# Side-chain substitutions in a nanobody designed against a TrmB domain protein

## The starting interface

The starting design was a 123-residue nanobody, modelled against the helices, strands and loops of a Halomicrobium protein containing a transcription regulator TrmB C-terminal domain. All structures and binding effects described here were computed, and none was measured.

Target sequence: MTVDTEVFERDAILDRVRELADSAVSEVALSVPHTVLPELDATLSAAVDRGLLVLVLVWDPPHDERSKHELPSLAGRSTVARRSQDIAPVFCCVDNERGLIGNGSSITDDGSDDVATTFDFQEVAHGLYRDFVTNFWMFASEIHARAVPELPVAYDGIRHAVTNVALCLRDEVAIRCRATGRDPETGAKRTVDGRVLNVHQRMVYPASSSLPIENSILVEDDGRQWIGGPHAVLEDVAAERLSLRRA

Starting nanobody: QVQLQESGGGLVQAGDSLRLSCAASGRTISLYTMGWFRQAPGKEREFVAASGLQTYYADSVKGRFTISRNNAKNTVYLQMNSLKPEDTAVYYCVAELLGFSSIPNPDSGSAYWGQGTQVTVSS

A model of the two together, with the target as the first chain:
């Protein structure tokens, strides 16, 4: 039986966040009070430099006056950053499969009961990420989004691909997407390659889906084809790899 | 799968205290919101307390009941002080995977429930 690990003390929790983010190969989703951002600067910069999707939710700790502190720039330290008006859990999830979560009072200056719990299986990561989006991310204000990425770029993750599609569409950059994966109904190998027409996502403004965690790309490839992630059931392709290029 | 076993119920007088325990097996409770619900005869199951990312109490028990947990022993507790006849019920332990600021939903298919322990408070 694998026992999940509790992490006690502010500095140990931050060390574990750094370890998790340093180990990531595709994605980092982070929720922290703004007061710890300087201590995570090098880690977040390195994650962005590795080409990861880096989502950062920042919030004001319980005793902090909202307007007293100018936030440090999150350019180069995130792909997208948002600021919550509500205190949120301390949360770090990497590669949609492992991370930690703690009470919103953890790692704050008044958090005498600093504790976080680590997790390392996808069911928990998936559910916690969904709650992160549905309870906080979608209501938070966008304070940073990266510039349109240099293309071409390949992705193993649908979240990163839809984020970059949304950034391109927002700036009216014409793009094509190639996706390889499987037909959700039959399981047969499937490839689509076409001009991007639209995207469903809620990572960057403007949101283009009414569903909190829907991530899909619409292309024109002998008709309209929807590309979803590897577990897609409603889209035309459950993509395992995607690439974007200029049209 | 998580299996839950309550203990510590019994017959007490109004004003007395009682401590319920819920032992979990199958998985560690550190990734779970643990809670207590109760059901009096002829009534619906009602929320009592939950311990997850935050701690929540029903208004009817605030100040009298305290939920606590020991993740190392895989056990959650409900300390019930100043008991009233209205607290008479079967008390159920519940576990549901952690969520951001939620209490267990008795109607969800994802929650695990114990068999219950009877608490009877006589006047």
């Amino acid at each position: 039986m694998t026992v999940d690990t509790e992490v006690f003390e502010r500095d140990a929790i931050l060390d574990r966040v750094r370890e998790l983010a340093d180990s990531a190969v595709s994605e980092v989703a982070l929720s922290v009070p703004h007061t710890v951002l300087p201590e995570l600067d090098a880690t977040l910069s390195a994650a962005v430099d590795r080409g990861l999707l880096v989502l950062v939710l920042v919030w004001d700790p319980p005793h902090d006056e909202r307007s007293k502190h100018e936030l440090p720039s999150l350019a180069g330290r995130s792909t997208v950053a948002r600021r919550s008006q509500d205190i949120a859990p301390v949360f770090c999830c990497v590669d949609n499969e492992r991370g930690l979560i703690g009470n919103g009072s953890s790692i704050t200056d008044d958090g005498s009961d600093d504790v976080a719990t680590t997790f390392d299986f996808q069911e928990v990561a998936h559910g916690l990420y969904r709650d992160f989006v549905t309870n906080f991310w979608m209501f938070a204000s966008e304070i940073h989004a990266r510039a349109v990425p240099e293309l071409p770029v390949a992705y193993d993750g649908i979240r990163h691909a839809v984020t970059n599609v949304a950034l391109c569409l927002r700036d009216e950059v014409a793009i094509r997407c190639r996706a390889t994966g499987r037909d959700p109904e039959t399981g047969a190998k499937r490839t689509v390659d076409g001009r991007v027409l639209n995207v469903h996502q809620r990572m960057v403004y403007p949101a283009s889906s009414s569903l909190p965690i829907e991530n899909s790309i619409l292309v024109e490839d002998d008709g309209r084809q929807w590309i979803g992630g590897p577990h897609a059931v409603l889209e035309d392709v459950a993509a395992e790899r995607l690439s974007l290029r200029r049209a | 799968q998580v299996q839950l076993q309550e203990s510590g119920g019994g017959l007490v007088q109004a004003g007395d205290s009682l401590r319920l325990s819920c032992a979990a097996s199958g998985r560690t409770i550190s990734l779970y919101t643990m809670g207590w619900f109760r059901q009096a005869p002829g009534k619906e199951r009602e929320f009592v307390a939950a311990s997850g990312l935050q701690t929540y109490y029903a208004d009817s028990v605030k100040g009298r009941f305290t939920i606590s947990r020991n993740n190392a022993k895989n056990t959650v507790y409900l300390q019930m002080n100043s008991l009233k006849p209205e607290d008479t019920a079967v008390y159920y332990c519940v576990a549901e995977l952690l969520g951001f600021s939620s209490i267990p939903n008795p109607d969800s298919g994802s929650a695990y429930w114990g068999q219950g322990t009877q608490v009877t408070v006589s006047s």

Residues were numbered sequentially along each chain, without an antibody numbering scheme. In the binder's CDR3, Phe100 sat in a pocket formed by target Pro89, Phe91, Ile101, Leu128, Asp131, Phe132 and Phe136, and its backbone hydrogen-bonded to Asp131. Nearby, binder Leu97 rested on the target's helical Glu123 and Val124. Leu31 of CDR1 lay against target Phe119 and Val124, while Leu53 of CDR2 met target Ile101 and made a backbone hydrogen bond to Asn103. Framework Asn71 contacted and hydrogen-bonded to target Glu6.

Each candidate carried one substitution in the binder and was compared with the template, the best design up to that point.

## CDR3 and the helical face

The first candidate carried p.Gly99Leu, replacing a glycine that only grazed target Leu128 and Asp131. With this substitution in place, predicted binding was weaker than for the template. No reliable pose emerged. Glycine may have let the loop approach the helix more closely than a residue with a side chain could.

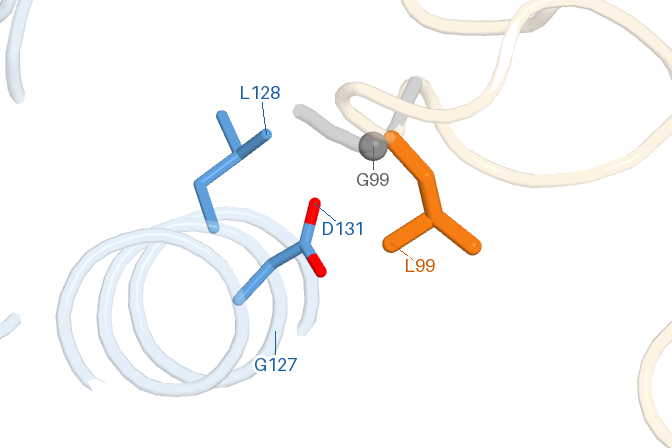
Binder p.Gly99Leu beside target Gly127, Leu128 and Asp131, with the old side chain gray, the new one orange and target residues blue, as in all close-ups. Only one of the repeated predictions is pictured each time, with dashes for its possible hydrogen bonds; the text goes by what most predictions agree on, which may be fewer bonds.

The binder was next altered by p.Phe100Asn, at the residue that occupied the pocket and bonded to target Asp131. Its predicted grip was thereby loosened, and the complex could not be modelled with confidence. A small polar amide was probably a poor replacement for a ring among so many hydrophobic side chains.

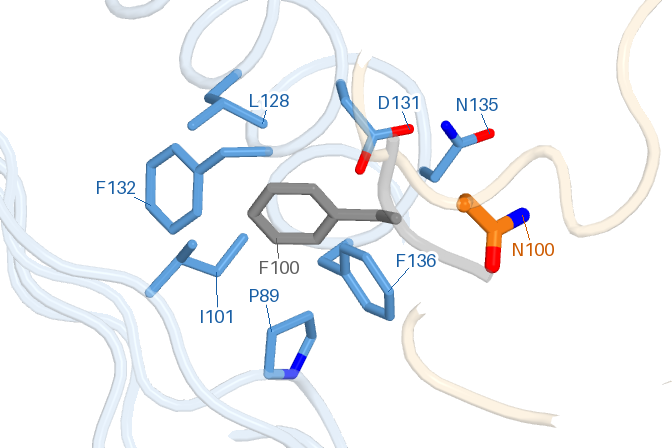
Binder p.Phe100Asn among target Pro89, Ile101, Leu128, Asp131, Phe132 and Phe136.

The substitution p.Ser101Val changed a CDR3 serine that had no lasting contact with the target. It yielded a binder predicted to be tighter, which became the template. The valine settled against target Phe136, plausibly extending the hydrophobic contact at the pocket's rim. Elsewhere, binder Leu53 gained contact with target Gly102, while binder Leu97 lost Val124.

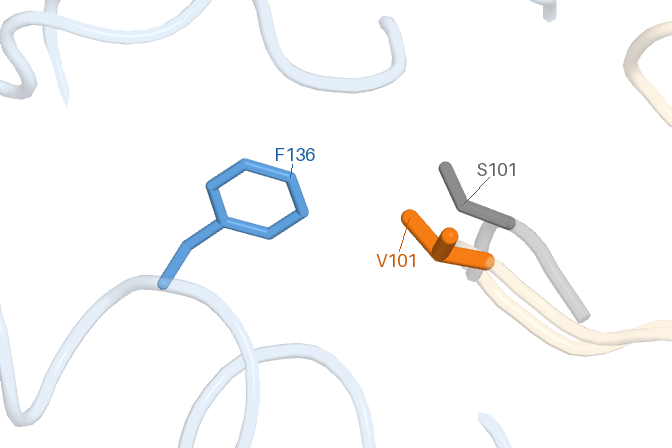
Binder p.Ser101Val next to target Phe136.

## CDR1 and the neighbouring pocket

In this template, binder Leu31, the site of p.Leu31Thr, lay on the target's strand residues Thr117 and Phe119. The substitution was predicted to be strongly detrimental to binding, and gave no dependable pose. Threonine, shorter and partly polar, presumably could not cover the surface that leucine had reached.

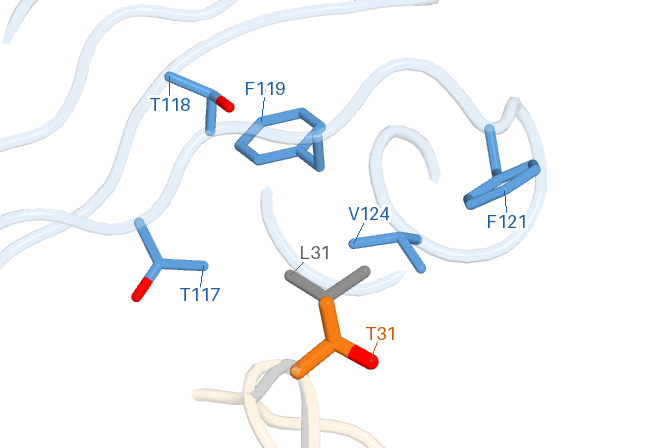
Binder p.Leu31Thr, laid onto the earlier design's pose, with target Thr117, Phe119, Phe121 and Val124.

Consider next p.Phe100Tyr, which added a hydroxyl to the binder ring enclosed by target Ile101, Leu128, Phe132 and their neighbours. It hurt predicted binding badly, leaving the nanobody's placement uncertain. The pocket may have offered neither room nor a hydrogen-bonding partner for the extra group.

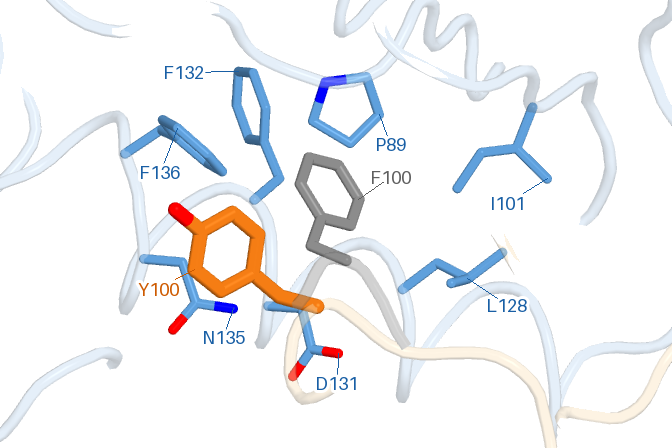
Binder p.Phe100Tyr, superimposed on the earlier design's pose, amid target Pro89, Ile101, Leu128, Asp131 and Phe132.

Variant p.Arg27Ile replaced a CDR1 arginine that merely brushed target Glu123. The result was a large loss of predicted affinity, with no trustworthy pose. So faint a contact did not explain the effect, although the arginine might have supplied electrostatic attraction to the acidic target or supported the loop's shape.

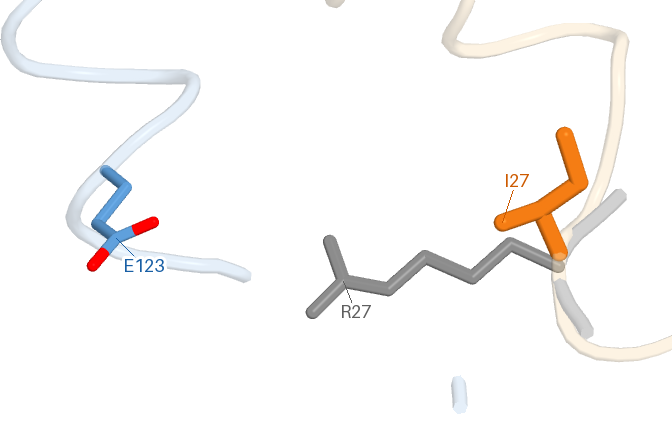
Binder p.Arg27Ile near target Glu123.

The substitution p.Ser30Gly removed a CDR1 serine that hydrogen-bonded to target Thr5. With glycine in place, binding was computed to be weaker than for the template. The new residue made only glancing contact with target Thr117, so the bond appeared to have been given up with little in return.

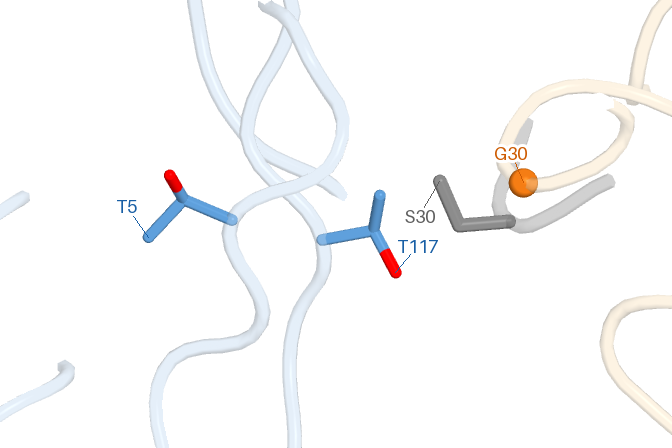
Binder p.Ser30Gly with target Thr5 and Thr117.

The same serine, with its bond to target Thr5, was then altered by p.Ser30Leu. The modelled grip was tightened, and this candidate became the template, retaining Val101. Leucine lay against target Asp4 and Glu6, and binder Leu97 regained its contact with Val124. Acidic residues have nonpolar carbons behind their charged tips, and packing against these may have more than repaid the lost hydrogen bond.

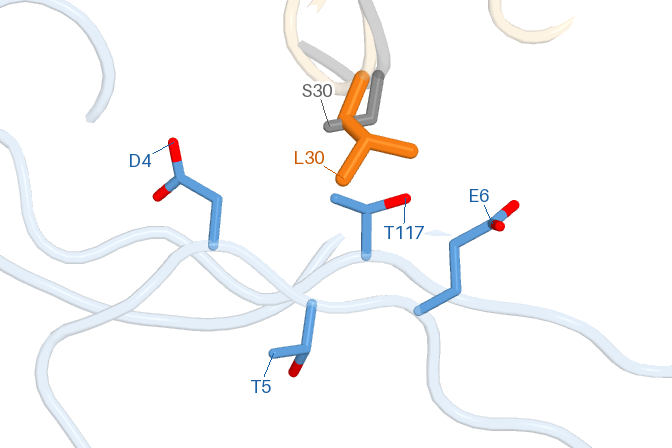
Binder p.Ser30Leu alongside target Asp4, Thr5, Glu6 and Thr117.

## The pocket region and the N-terminal strand

The substitution p.Gly99Trp placed the largest side chain where the binder's glycine had skimmed target Leu128 and Asp131. It yielded a far looser binder in the prediction, and no convincing pose. Together with the leucine result, this suggested that there was little space between loop and helix, or that the loop needed glycine's backbone freedom.

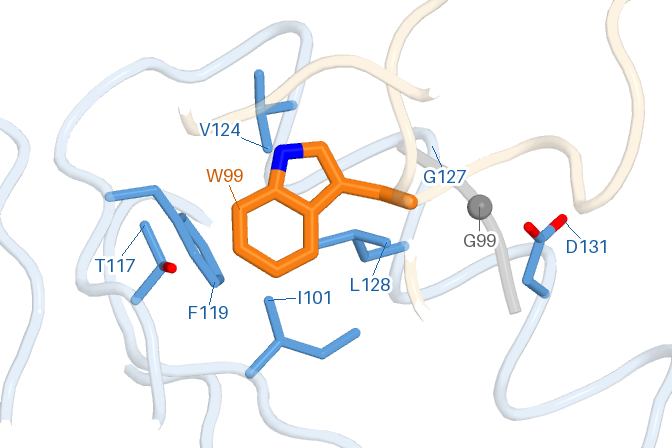
Binder p.Gly99Trp, laid onto the earlier design's pose, with target Ile101, Phe119, Val124, Gly127, Leu128 and Asp131.

With p.Phe100Ile, an aliphatic residue replaced the ring that touched all seven target residues of the pocket. This was predicted to be highly detrimental to binding. Isoleucine kept the backbone bond to Asp131 and still met Pro89, Ile101, Asp131, Phe132 and Phe136, but no longer reached Phe91 or Leu128. Binder Leu53 also lost its backbone bond to target Asn103. Hydrophobicity alone therefore seemed insufficient without the ring's reach and shape.

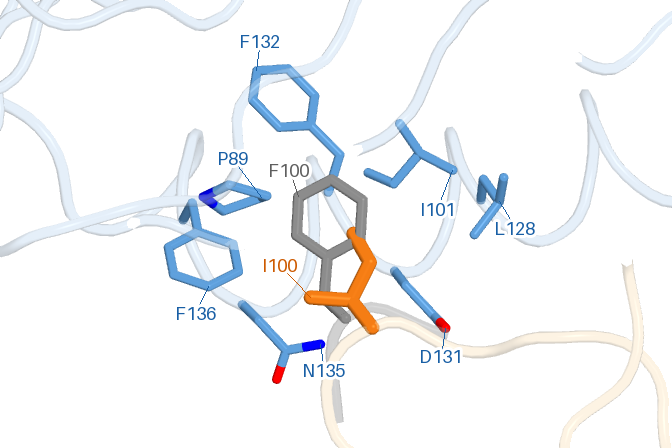
Binder p.Phe100Ile among target Pro89, Ile101, Leu128, Asp131, Phe132 and Phe136.

Turning to CDR1, p.Leu30Phe enlarged the binder leucine that rested on target Asp4 and Glu6. It greatly impaired predicted binding, and no pose could be assigned with confidence. A broad, rigid ring may have been unable to fit where leucine did, so the earlier gain at this position was unlikely to reflect bulk alone.

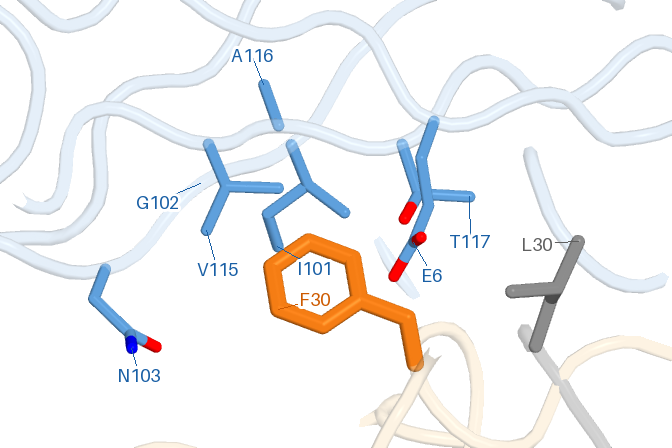
Binder p.Leu30Phe with target Glu6, Ile101, Gly102, Asn103 and Thr117.

Variant p.Phe100Lys put a positive charge in place of the binder ring held between target Pro89, Leu128, Phe132 and the other pocket residues. Predicted affinity fell sharply, and the pose was left unresolved. Although target Asp131 was close by, any attraction to it probably could not offset losing the ring and bringing a charge into hydrophobic surroundings.

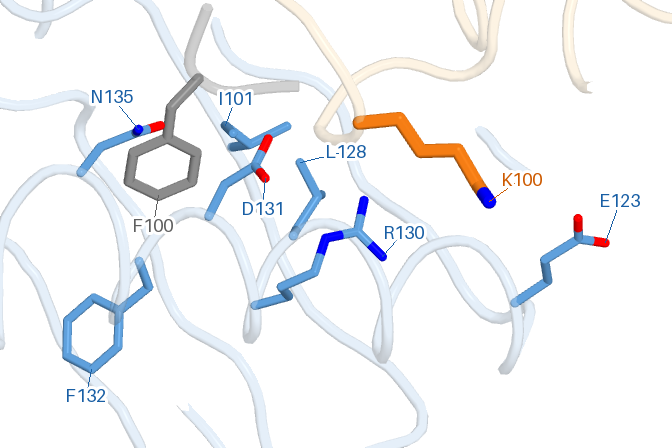
Binder p.Phe100Lys, superimposed on the earlier design's pose, near target Ile101, Leu128, Arg130, Asp131 and Phe132.

## The flanking contacts of CDR3 and CDR2

The substitution p.Leu97Ile exchanged the binder leucine lying on target Glu123 and Val124 for its isomer. With isoleucine in place, predicted binding was weaker than for the template. Only a marginal contact with Glu123 remained. Since the two residues are alike in size, branching closer to the backbone was the likely cause.

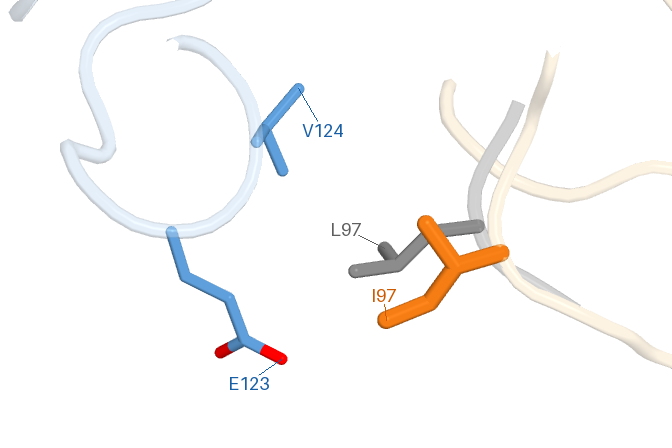
Binder p.Leu97Ile facing target Glu123 and Val124.

The binder was also altered by p.Leu97Val, shortening the same leucine that spanned target Glu123 and Val124. Its computed grip was loosened considerably. Valine kept contact with Val124 but lost Glu123. Neither β-branched residue packed against both helix positions, which suggested that leucine's more distant branch point suited this surface.

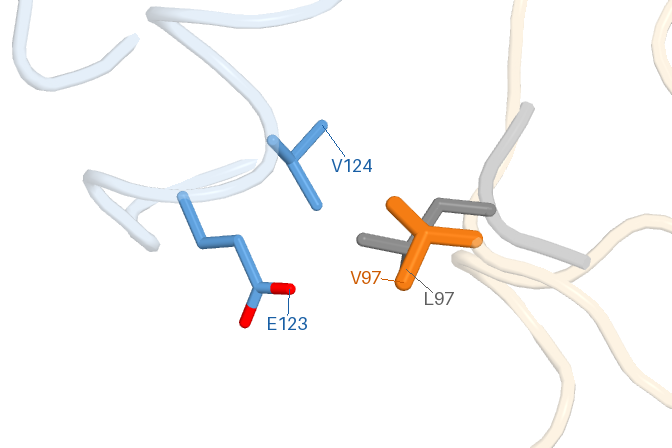
Binder p.Leu97Val facing target Glu123 and Val124.

In CDR2, p.Gln54Tyr replaced a glutamine that scarcely reached target Asn103. It yielded a binder predicted to be tighter and was adopted as the template, together with Leu30 and Val101. The tyrosine lay against Asn103 and hydrogen-bonded to the backbone of target Gly104. The contact of binder Val101 with target Phe136, apparently an intermittent one, also returned. A ring bearing a polar tip seemed well matched to this polar edge of the site.

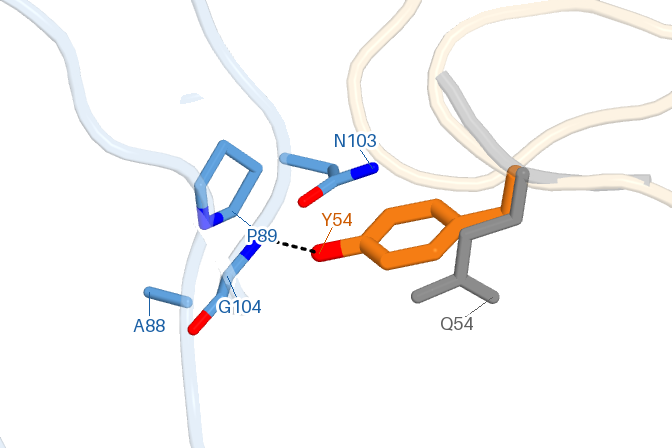
Binder p.Gln54Tyr with target Ala88, Pro89, Asn103 and Gly104.

Consider p.Gly99Glu, which introduced an acid where the binder's glycine lightly touched target Leu128 and Asp131. It hurt predicted binding severely and produced no credible pose. Repulsion from Asp131 may have contributed, but uncharged leucine and tryptophan had also fared poorly, making restricted space or backbone geometry the more general explanation.

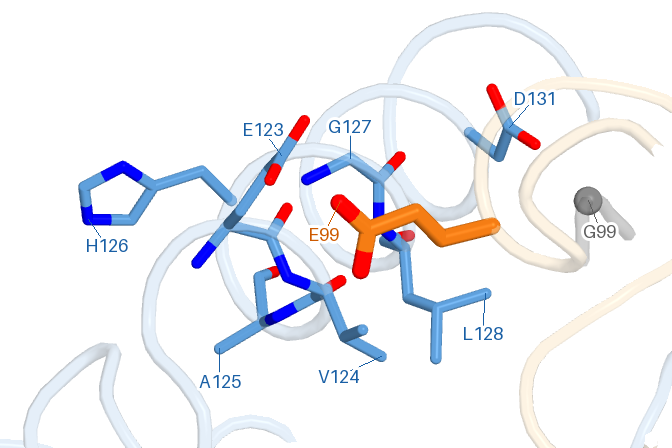
Binder p.Gly99Glu, laid onto the earlier design's pose, beside target Glu123, Val124, Gly127, Leu128 and Asp131.

## What the target asked of a binder

The best design combined p.Ser30Leu, p.Gln54Tyr and p.Ser101Val. It was predicted to bind far better than the starting nanobody, and its interface was modelled with confidence.

Final nanobody: QVQLQESGGGLVQAGDSLRLSCAASGRTILLYTMGWFRQAPGKEREFVAASGLYTYYADSVKGRFTISRNNAKNTVYLQMNSLKPEDTAVYYCVAELLGFVSIPNPDSGSAYWGQGTQVTVSS

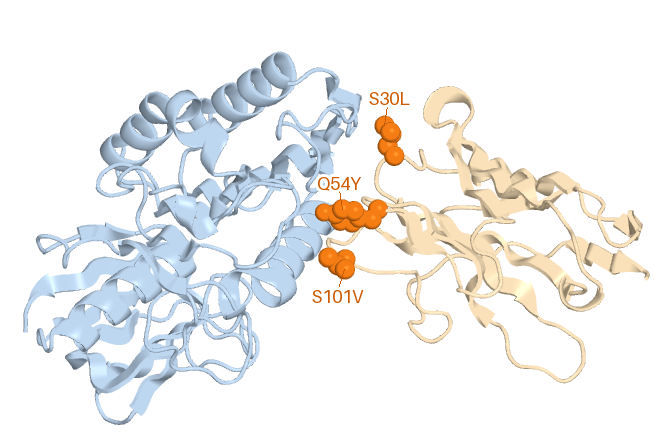
The whole final complex, with the target pale blue, the binder pale orange and the side chains that differ from the start as orange spheres.

The predictions favored an interface centred on binder Phe100, whose unmodified ring filled the pocket around target Phe91, Leu128 and Phe132. They favored glycine just before it, at binder position 99, and a compact hydrophobic valine just after it, against target Phe136.

Around this centre, leucine was preferred at three binder positions: 97 on target Glu123 and Val124, 31 on target Asp4, Thr117, Phe119 and Val124, and 30 on target Asp4 and Glu6. Tyrosine at binder position 54 supplied both packing on target Asn103 and a hydrogen bond to Gly104. Binder Leu53 and Asn71 kept their hydrogen bonds to target Asn103 and Glu6, respectively, but were never varied, so their side-chain requirements remained untested. Binder Arg27 appeared worth keeping despite its slight contact.

The predictions disfavored polar, charged or smaller aliphatic replacements for binder Phe100, every side chain tried at 99, β-branched residues at 31 and 97, and both glycine and phenylalanine at 30. Overall, they favored preserving the close-fitting hydrophobic centre and adding suitably sized packing at its edges, where the original side chains had been small or only loosely engaged.